# Reading the Interface of a Minibinder for Glycine Cleavage System H Protein

The target is glycine cleavage system H protein, possibly one domain of it.

Target sequence: MAEVEGYNLPDELYYHKEHMWVKKEGDLVRVGINDFSQKLAGELSFIELPDEGTEASANEVIGSYETGKWMGKIYAPISGEVAEKNSELEDDPTLINSDPYGKGWIYTMKPADPSEVDGLMKGEAAATWLKTEIEKHGKK

Starting binder: EIKFKAKTYESEDFRIRIVSFDYDDGKTRYFSLYKKGKPLYMLEQYKNGNIKYYNDSPEELEEIAKNNDYDEVYEKFKEYIKKEEAQ

Co-folded model of the target and the binder:
Amino acid sequence: MAEVEGYNLPDELYYHKEHMWVKKEGDLVRVGINDFSQKLAGELSFIELPDEGTEASANEVIGSYETGKWMGKIYAPISGEVAEKNSELEDDPTLINSDPYGKGWIYTMKPADPSEVDGLMKGEAAATWLKTEIEKHGKK
Amino acid sequence: EIKFKAKTYESEDFRIRIVSFDYDDGKTRYFSLYKKGKPLYMLEQYKNGNIKYYNDSPEELEEIAKNNDYDEVYEKFKEYIKKEEAQ
């Protein structure tokens, strides 16, 4: 499990520029927000989940979440259709804070073009990107 | 100190949520309109007053959202929904 300046960034995941993580799971992908983003945002109090069947283009905003100090956006990291949403987050959105890569998953998606995942950041590219994001945002 | 304010209106088919954060150096606001769980209209107003639209929206809603009176925007969005539901 990789760590970048105190933030977890698992090596096996892909990362979107708006801090969505992506895990390949057979014909689907699983999506959530990364450890840096949830720590920066603070404790979630509300989430607008994308409904199952929602079609999205890559980089489209399809949901949102709120804390006491921030409103975050839930992006589609690739084009596709939402397959399942994590409805436990409607009752307890703090699962994103406590377990962002596990129980804090937000939705799964059926990719329109699975090759779009390969265009996301992974490994050293993701670590380098996150270091830049920490410098830009994490100091305040 | 950050001051947080939110209002939600929900009908059978629609949901509106309006959120405001008052920071020491400015305000941000977020407006959303969902129809049957799908985002129909979403925008964010930044501290500098600039507005970013995330989805296509009717011109009427865009004009309403430019109003700085948070409560009036909310009431006008509710009026829009009531018209749409009456059709």
């Amino acid at each position: 499990m990789a760590e970048v300046e105190g933030y977890n960034l698992p090596d096996e995941l892909y990362y979107h520029k708006e801090h969505m993580w992506v895990k390949k799971e057979g014909d689907l992908v699983r999506v959530g927000i990364n450890d840096f983003s949830q720590k920066l945002a603070g404790e979630l109090s509300f989430i607008e989940l994308p409904d199952e069947g929602t079609e999205a283009s890559a980089n489209e905003v399809i949901g949102s979440y709120e804390t006491g100090k921030w409103m975050g956006k839930i992006y589609a990291p690739i084009s596709g259709e939402v397959a399942e949403k994590n409805s436990e987050l409607e009752d307890d959105p703090t699962l994103i804070n406590s377990d962002p890569y596990g129980k804090g998953w937000i939705y799964t998606m059926k990719p329109a073009d699975p090759s779009e995942v390969d265009g996301l950041m992974k490994g050293e590219a993701a670590a380098t990107w996150l270091k830049t994001e920490i410098e830009k945002h994490g100091k305040k | 100190e950050i001051k947080f304010k939110a209002k939600t209106y929900e009908s059978e088919d629609f949901r509106i949520r309006i959120v405001s954060f008052d920071y020491d150096d400015g305000k941000t606001r977020y407006f959303s309109l969902y129809k049957k769980g799908k985002p129909l209209y979403m925008l964010e107003q930044y501290k500098n007053g600039n507005i970013k639209y995330y989805n296509d929206s009717p011109e009427e809603l865009e004009e309403i959202a430019k109003n700085n009176d948070y409560d009036e925007v909310y009431e006008k969005f509710k009026e829009y929904i009531k018209k749409e539901e009456a059709q």

The structures here, and every effect on binding, come from computational modelling and scoring, not from measurement at the bench.

## Strands 2 and 3, facing Glu48, Glu66 and Met71

The first variant carried the mutations R15N and F21L, both in strand 2 of the binder. In the starting design, the first baseline, Arg15 formed a salt bridge with the target's Glu48, and Phe21 lay against the target's Gly68, Lys69 and Trp70. The binder with R15N and F21L was predicted to underperform the baseline, which stayed in place. Its placement was too uncertain to read new contacts. Asn has no charge to offer Glu48, and Leu lacks an aromatic ring, so either loss may have contributed.

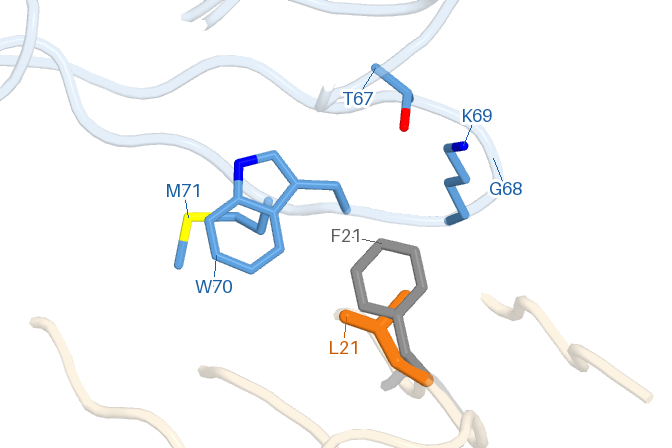
F21L in the binder, near the target's Gly68, Lys69 and Trp70, with the old side chain in gray, the new one in orange and target residues in blue. Dashes in these pictures mark polar contacts in a single prediction; the discussion ignores those that don't recur across predictions.

The next variant paired Y30N in strand 3 with K38L in the loop before strand 4. Tyr30 had rested on the target's Met71, while Lys38 only grazed Gly53 and Thr54. Substitution set Y30N, K38L; predicted standing against the baseline: it matched it, and the baseline was kept. Asn30 still touched Met71 and added a hydrogen bond to the target's Lys73, which may have offset the smaller side chain. Leu38 made only slight contact with Thr54.

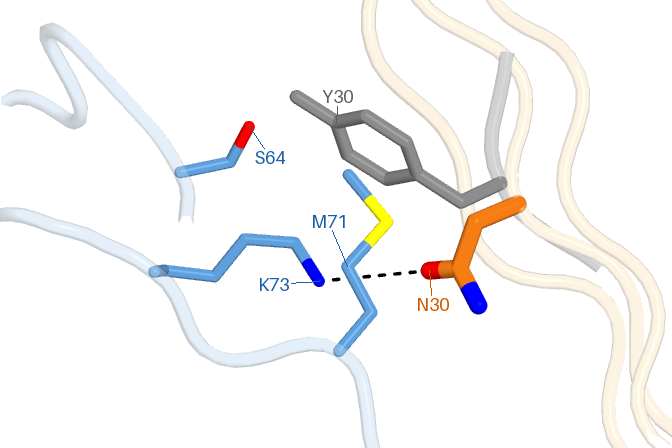
Y30N in the binder, with the target's Ser64, Met71 and Lys73.

Another variant combined Y34M in strand 3 with K38E. Tyr34 had sat against the target's Glu48, and Lys38 had skimmed Gly53 and Thr54. With Y34M and K38E, predicted binding came out weaker than for the baseline, which remained. No new contacts could be assigned with confidence. An acidic residue at 38 may be unwelcome near the target's Asp51 and Glu52, though Y34M could equally have mattered.

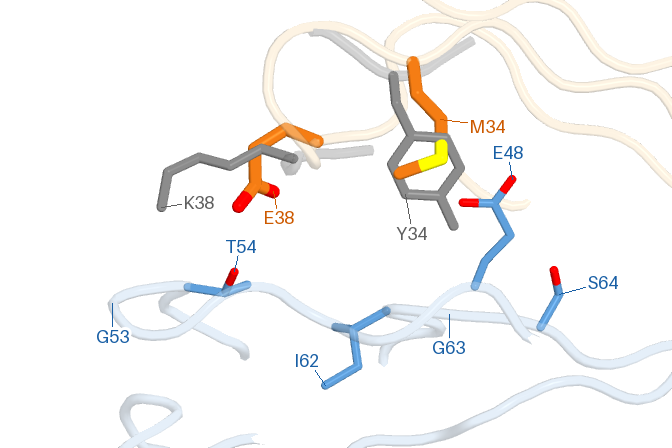
Y34M and K38E in the binder, laid onto the earlier design's pose near the target's Glu48, Gly53 and Thr54.

Next came F4K in strand 1 with Y30A in strand 3. Phe4 had made only light contact with the target's Glu66, Thr67 and Gly68; Tyr30 had rested on Met71. If I had to sum up the predicted effect of F4K with Y30A in a word, it would be neutral, and the baseline stood. Lys4 formed a salt bridge with Glu66, and Ala30 still reached Met71. Nearby, binder Tyr23 gained contact with the target's Lys69 and Trp70, and Asp24 gained a backbone-to-backbone hydrogen bond with Lys69. Binder Phe21 lost its contacts with those same two target residues, and Ile2 lost Lys69. These gains and losses may roughly have cancelled.

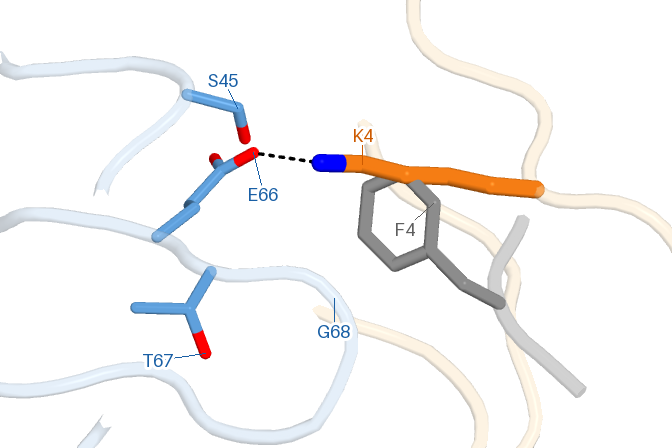
F4K in the binder, with the target's Ser45, Glu66, Thr67 and Gly68.

## Strand 3 and the turn into strand 4

The following variant held Y34T and P39V. Tyr34 had lain against the target's Glu48, and Pro39, at the start of strand 4, against Ile62. The binder with Y34T and P39V was predicted to match the baseline, which was retained. Thr34 made a hydrogen bond to Glu48, Val39 kept the contact with Ile62, and the side chain of binder Lys38 gained a hydrogen bond to the backbone of Glu55. Thr can still offer Glu48 a polar partner, and Val still offers Ile62 a greasy one, which may be why little changed.

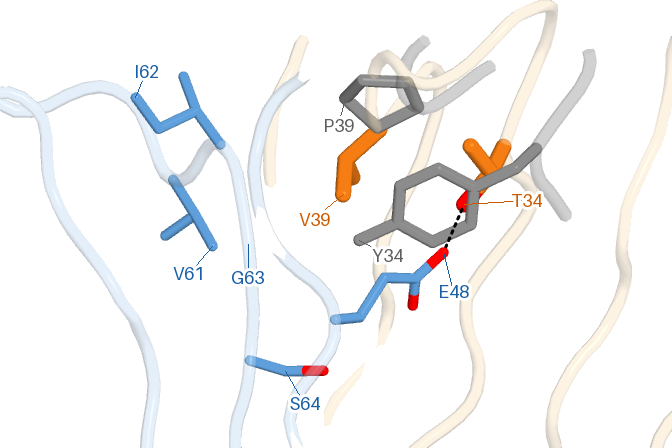
Y34T and P39V in the binder, with the target's Glu48, Val61 and Ile62.

Then F21K, G37P and M42I were introduced together. Phe21 had covered the target's Gly68, Lys69 and Trp70; Gly37 had brushed Asp51; Met42 in strand 4 had sat on Val61. Substitution set F21K, G37P, M42I; predicted standing against the baseline: it underperformed it, so nothing was carried forward. The pose was too unsure to show replacement contacts. Lys21 would bring positive charge close to the target's Lys69, a plausible cost, but the three mutations cannot be separated.

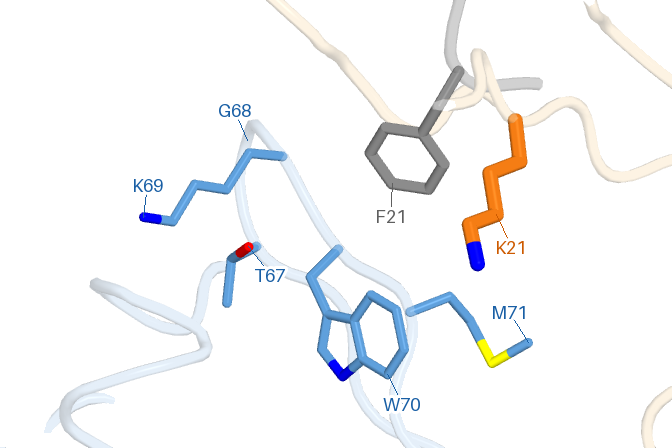
F21K in the binder, laid onto the earlier design's pose near the target's Gly68, Lys69 and Trp70.

Position 30 was changed again in a variant with Y30R and K38R. Tyr30 had touched the target's Met71, and Lys38 had lightly met Gly53 and Thr54. With Y30R and K38R, predicted binding came out weaker than for the baseline, which held its place. New contacts could not be read reliably. K38R kept its positive charge, whereas Y30R added one near the target's Lys73, so repulsion there is a reasonable guess.

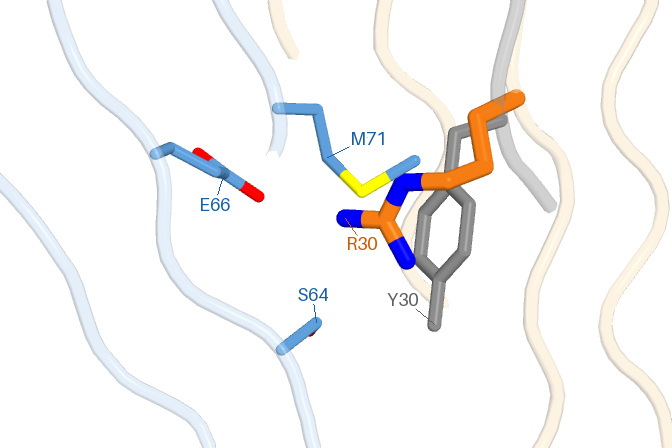
Y30R in the binder, laid onto the earlier design's pose near the target's Ser64, Glu66 and Met71.

## The arginines of strand 2

Two basic residues changed next, through R17L in strand 2 and K36R in strand 3. Arg17 had lain along the target's Phe46 and Glu66 and formed a salt bridge with Glu66; Lys36 had only grazed Asp51. If I had to sum up the predicted effect of R17L with K36R in a word, it would be worse, and the baseline stayed. The new contacts were too uncertain to interpret. Leu17 cannot pair with the charge on Glu66, while Arg36 stays basic, so the loss at 17 is the likelier cause, though not an isolated one.

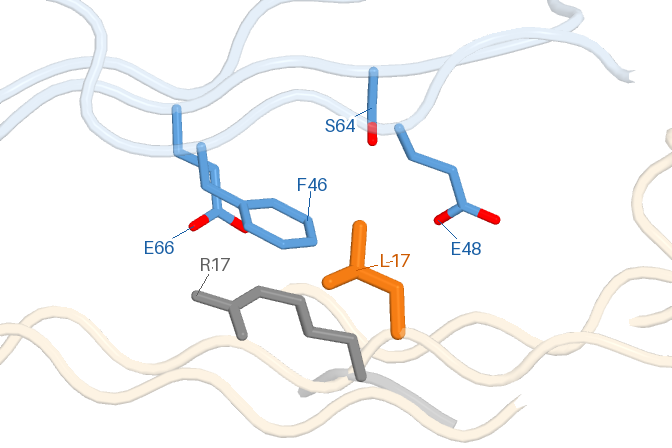
R17L in the binder, with the target's Phe46, Glu48 and Glu66.

R15A and R17M came together in the following variant. Arg15 had a salt bridge with the target's Glu48, and Arg17 had one with Glu66 as well as contact with Phe46. The binder with R15A and R17M was predicted to underperform the baseline, which was unchanged. The model did not settle on a trustworthy set of new contacts. Both mutations removed a positive charge facing an acid, which probably hurt.

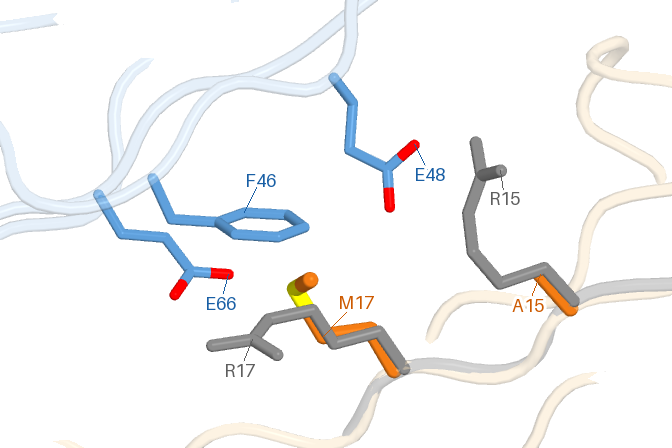
R15A and R17M in the binder, laid onto the earlier design's pose near the target's Phe46, Glu48 and Glu66.

## Strands 1 and 4, around Val61 and Gly63

F4K returned, this time with M42F. Phe4 had touched the target's Glu66, Thr67 and Gly68 only lightly, and Met42 had sat on Val61. Substitution set F4K, M42F; predicted standing against the baseline: it outperformed it and became the new baseline. Lys4 made a salt bridge with Glu66 and hydrogen bonds to Ser45 and to the backbone of Thr67. Phe42 covered Val61 and Gly63, and binder Asn55 gained a hydrogen bond to the backbone of Val61. A basic residue facing Glu66 and a broad aromatic ring on Val61 both make sense, but their shares remain unknown.

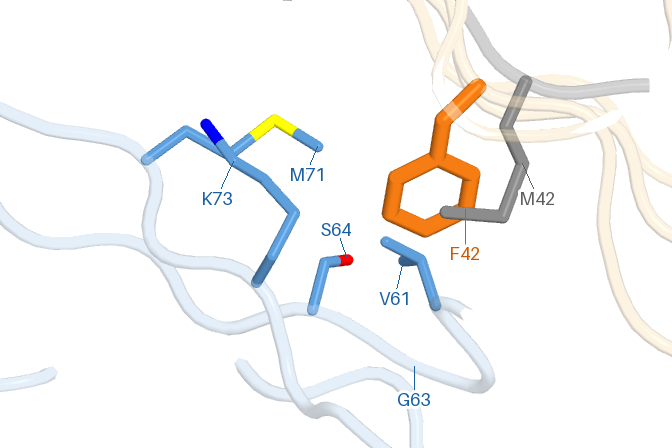
M42F in the binder, with the target's Val61, Gly63, Met71 and Lys73.

The next variant added P39K and L40Q, neighbors in strand 4. In the new baseline, Pro39 touched the target's Thr54, and Leu40 had no lasting contact. With P39K and L40Q, predicted binding came out stronger than for the baseline, and both mutations were carried forward. Gln40 made hydrogen bonds to Glu48 and to the backbone of Gly63, while Lys39 held no lasting contact. Binder Val19 also gained contact with Met71. The polar side chain at 40 may have helped by finding partners that Leu lacked.

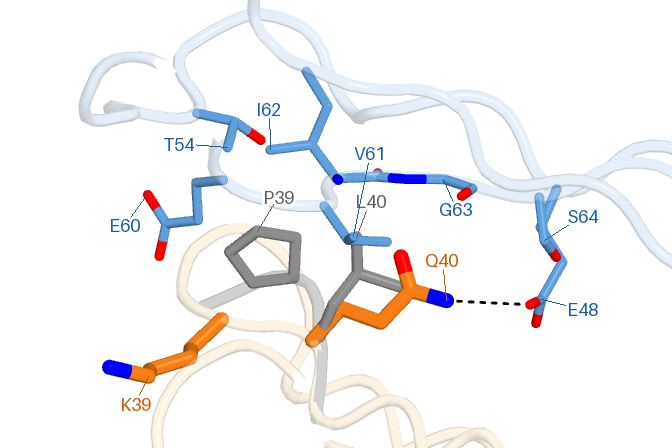
P39K and L40Q in the binder, with the target's Glu48, Thr54, Ile62 and Gly63.

R17L was then tried beside F42M and N55Y. Arg17 had its salt bridge with the target's Glu66 and its contact with Phe46; Phe42 now touched Val61, Met71 and Lys73; Asn55 held the backbone of Val61 by a hydrogen bond. If I had to sum up the predicted effect of R17L, F42M and N55Y in a word, it would be worse, and by a large margin. The baseline stayed. No dependable new contacts emerged. Three well-engaged residues changed at once, including the partner of Glu66, so the size of the drop is unsurprising but cannot be divided among them.

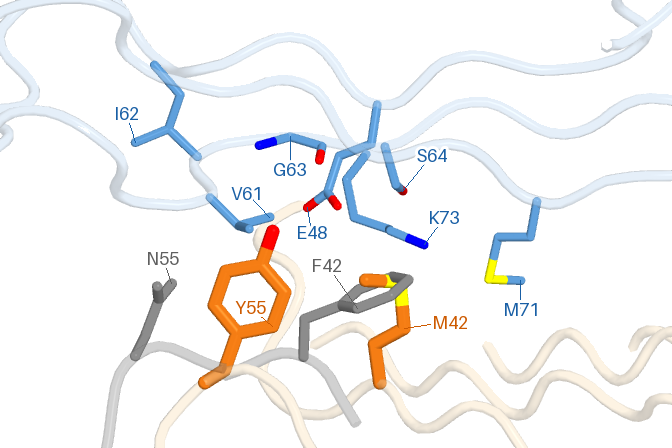
F42M and N55Y in the binder, with the target's Val61, Gly63, Met71 and Lys73.

## Aromatic residues at 21 and 42, and their neighbors

F21Q and K36Y made up the following variant. Phe21 had covered the target's Gly68, Lys69 and Trp70, and Lys36 had brushed Asp51. The binder with F21Q and K36Y was predicted to underperform the baseline, which was kept. Gln21 formed a hydrogen bond to the backbone of Gly68, and Tyr36 still only brushed Asp51. Binder Tyr23 gained Trp70 and Met71, and Asp25 gained Trp70, but Ile2 lost Lys69, and Lys4 lost its hydrogen bonds to Ser45 and Thr67. One polar contact probably did not replace the aromatic surface of Phe21.

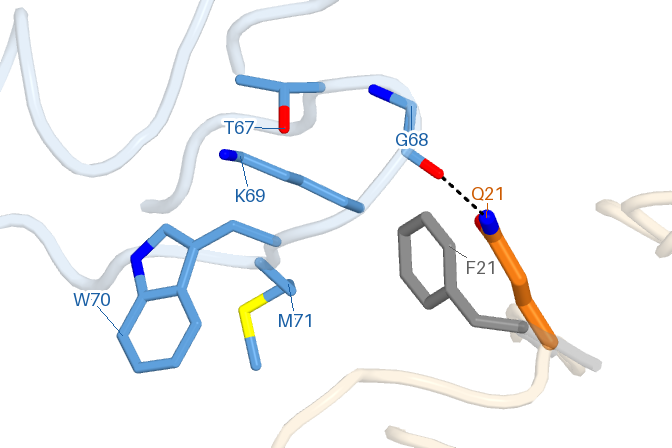
F21Q in the binder, with the target's Gly68, Lys69 and Trp70.

Strand 4 changed next, through F42W and E44Y. Phe42 had touched the target's Val61, Met71 and Lys73, and Glu44 had formed a salt bridge with Lys73. Substitution set F42W, E44Y; predicted standing against the baseline: it underperformed it, and neither mutation was kept. Trp42 touched only Val61, and Tyr44 moved onto Met71. Binder Tyr34 gained a hydrogen bond to the backbone of Asp51, while Val19 lost Met71. Losing the acid that paired with Lys73 is one likely cost.

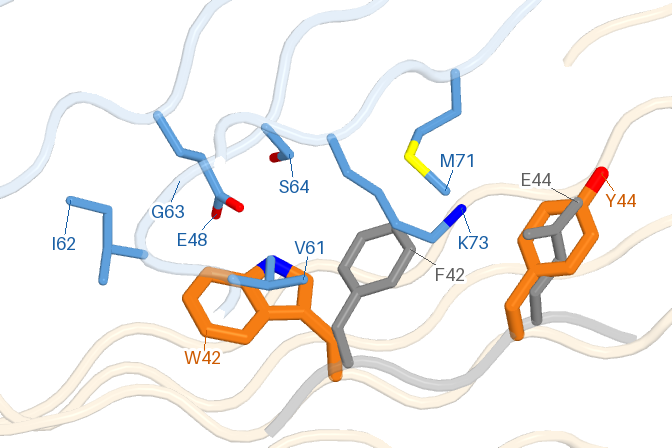
F42W and E44Y in the binder, with the target's Val61, Met71 and Lys73.

A further variant combined Q40M with A86S in helix 2. Gln40 had hydrogen bonds to the target's Glu48 and to the backbone of Gly63; Ala86 had no lasting contact with the target. With Q40M and A86S, predicted binding came out stronger than for the baseline, and the pair was carried forward. Met40 lay against Glu48, Ile62 and Gly63, and binder Asn55 gained contact with Glu60. Ser86 still touched nothing on the target. The greasy Met may suit Ile62 better than Gln did.

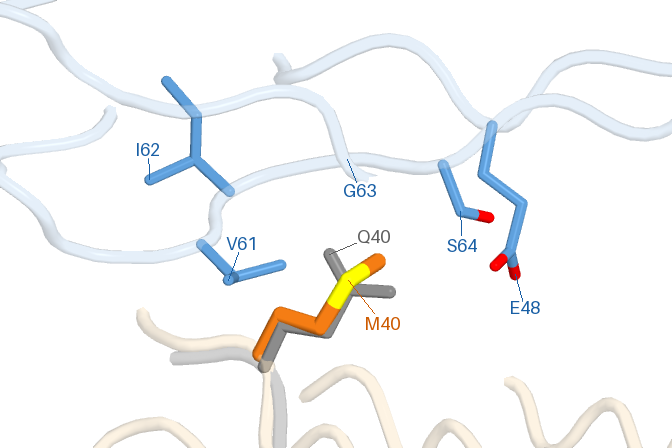
Q40M in the binder, with the target's Glu48, Ile62 and Gly63.

## Strand 3, the helices and strand 5

Y30I was joined by E62R in helix 1 and K82E in helix 2. Tyr30 had rested on the target's Met71, whereas Glu62 and Lys82 had no lasting target contact. If I had to sum up the predicted effect of Y30I, E62R and K82E in a word, it would be better, and this variant became the baseline. None of the three new residues held the target. Instead, binder Arg29 and Phe31 gained Trp70, and Phe31 also gained Met71. Ser32 lost a hydrogen bond to Glu48, and Tyr34 lost its contacts with Asp51. The contacts at the mutated sites do not explain the gain.

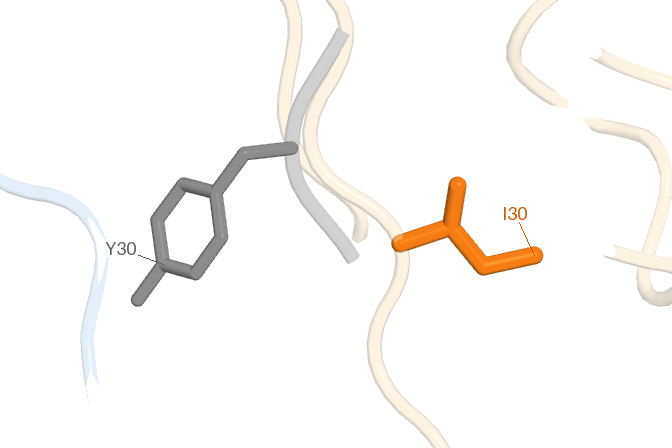
Y30I in the binder, with the old binder laid onto the new pose and no target residue close enough to be drawn.

R29I, K38D and Y54W were then combined. Arg29 had touched the target's Trp70, Lys38 had met Asp51 and Gly53, and Tyr54 in strand 5 had lain against Val61 and Lys73. The binder with R29I, K38D and Y54W was predicted to underperform the baseline, which stood. Trp54 kept both contacts and added Tyr75, including a hydrogen bond, but Ile29 touched nothing, Asp38 only skimmed Thr54, and binder Asn55 lost Glu60. Exchanging a basic residue for an acidic one beside Asp51 probably worked against the variant.

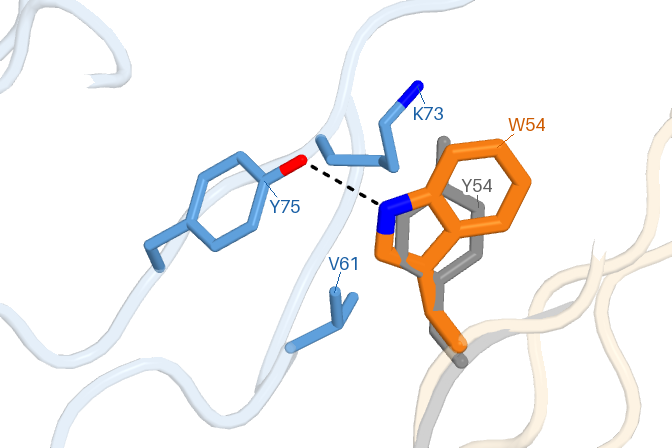
Y54W in the binder, with the target's Val61, Lys73 and Tyr75.

The overall best design was therefore the variant that brought in Y30I, E62R and K82E on top of the earlier gains. Its binding was predicted to be far stronger than the starting design's.

Best design: EIKKKAKTYESEDFRIRIVSFDYDDGKTRIFSLYKKGKKMYFLEQYKNGNIKYYNDSPEELREIAKNNDYDEVYEKFKEYIEKEESQ

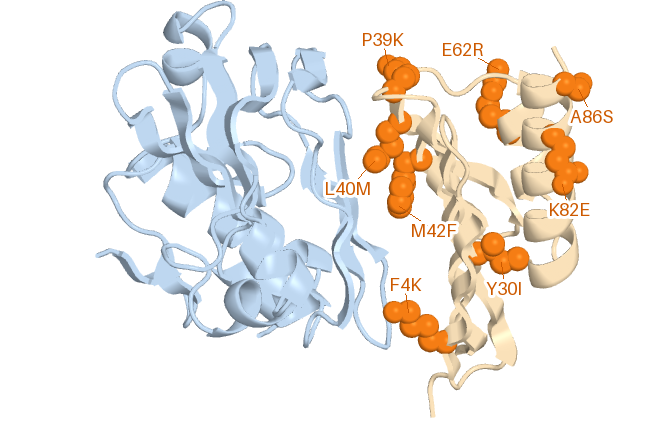
The whole final complex, with the target in pale blue, the binder in pale orange and the side chains that differ from the start as orange spheres.

## What this target wants from a binder

The predictions favored matching the target's charges. Arg15 faced Glu48, and Arg17 and Lys4 faced Glu66; every variant that replaced either arginine with an uncharged residue fared worse, though always alongside another mutation. Glu44 suited Lys73, and its one replacement, made together with F42W, also fared worse.

They also favored an aromatic Phe21 over Gly68, Lys69 and Trp70, since variants with Leu, Lys or Gln there all ranked lower. Phe42 looked best placed on Val61, Met71 and Lys73, and Trp was no evident improvement. At 40, Gln and then Met each appeared in a gain, with Met favored beside Ile62 and Gly63. Tyr54 and Asn55 completed the contact around Val61.

Position 30 was forgiving: Asn and Ala appeared in neutral variants and Ile in a better one, while Arg appeared in a worse one. At 38, both acidic replacements came in weaker variants, so negative charge near Asp51 is best avoided. Because nearly all these mutations arrived in company, each lesson is a predicted preference to test singly, not a settled rule.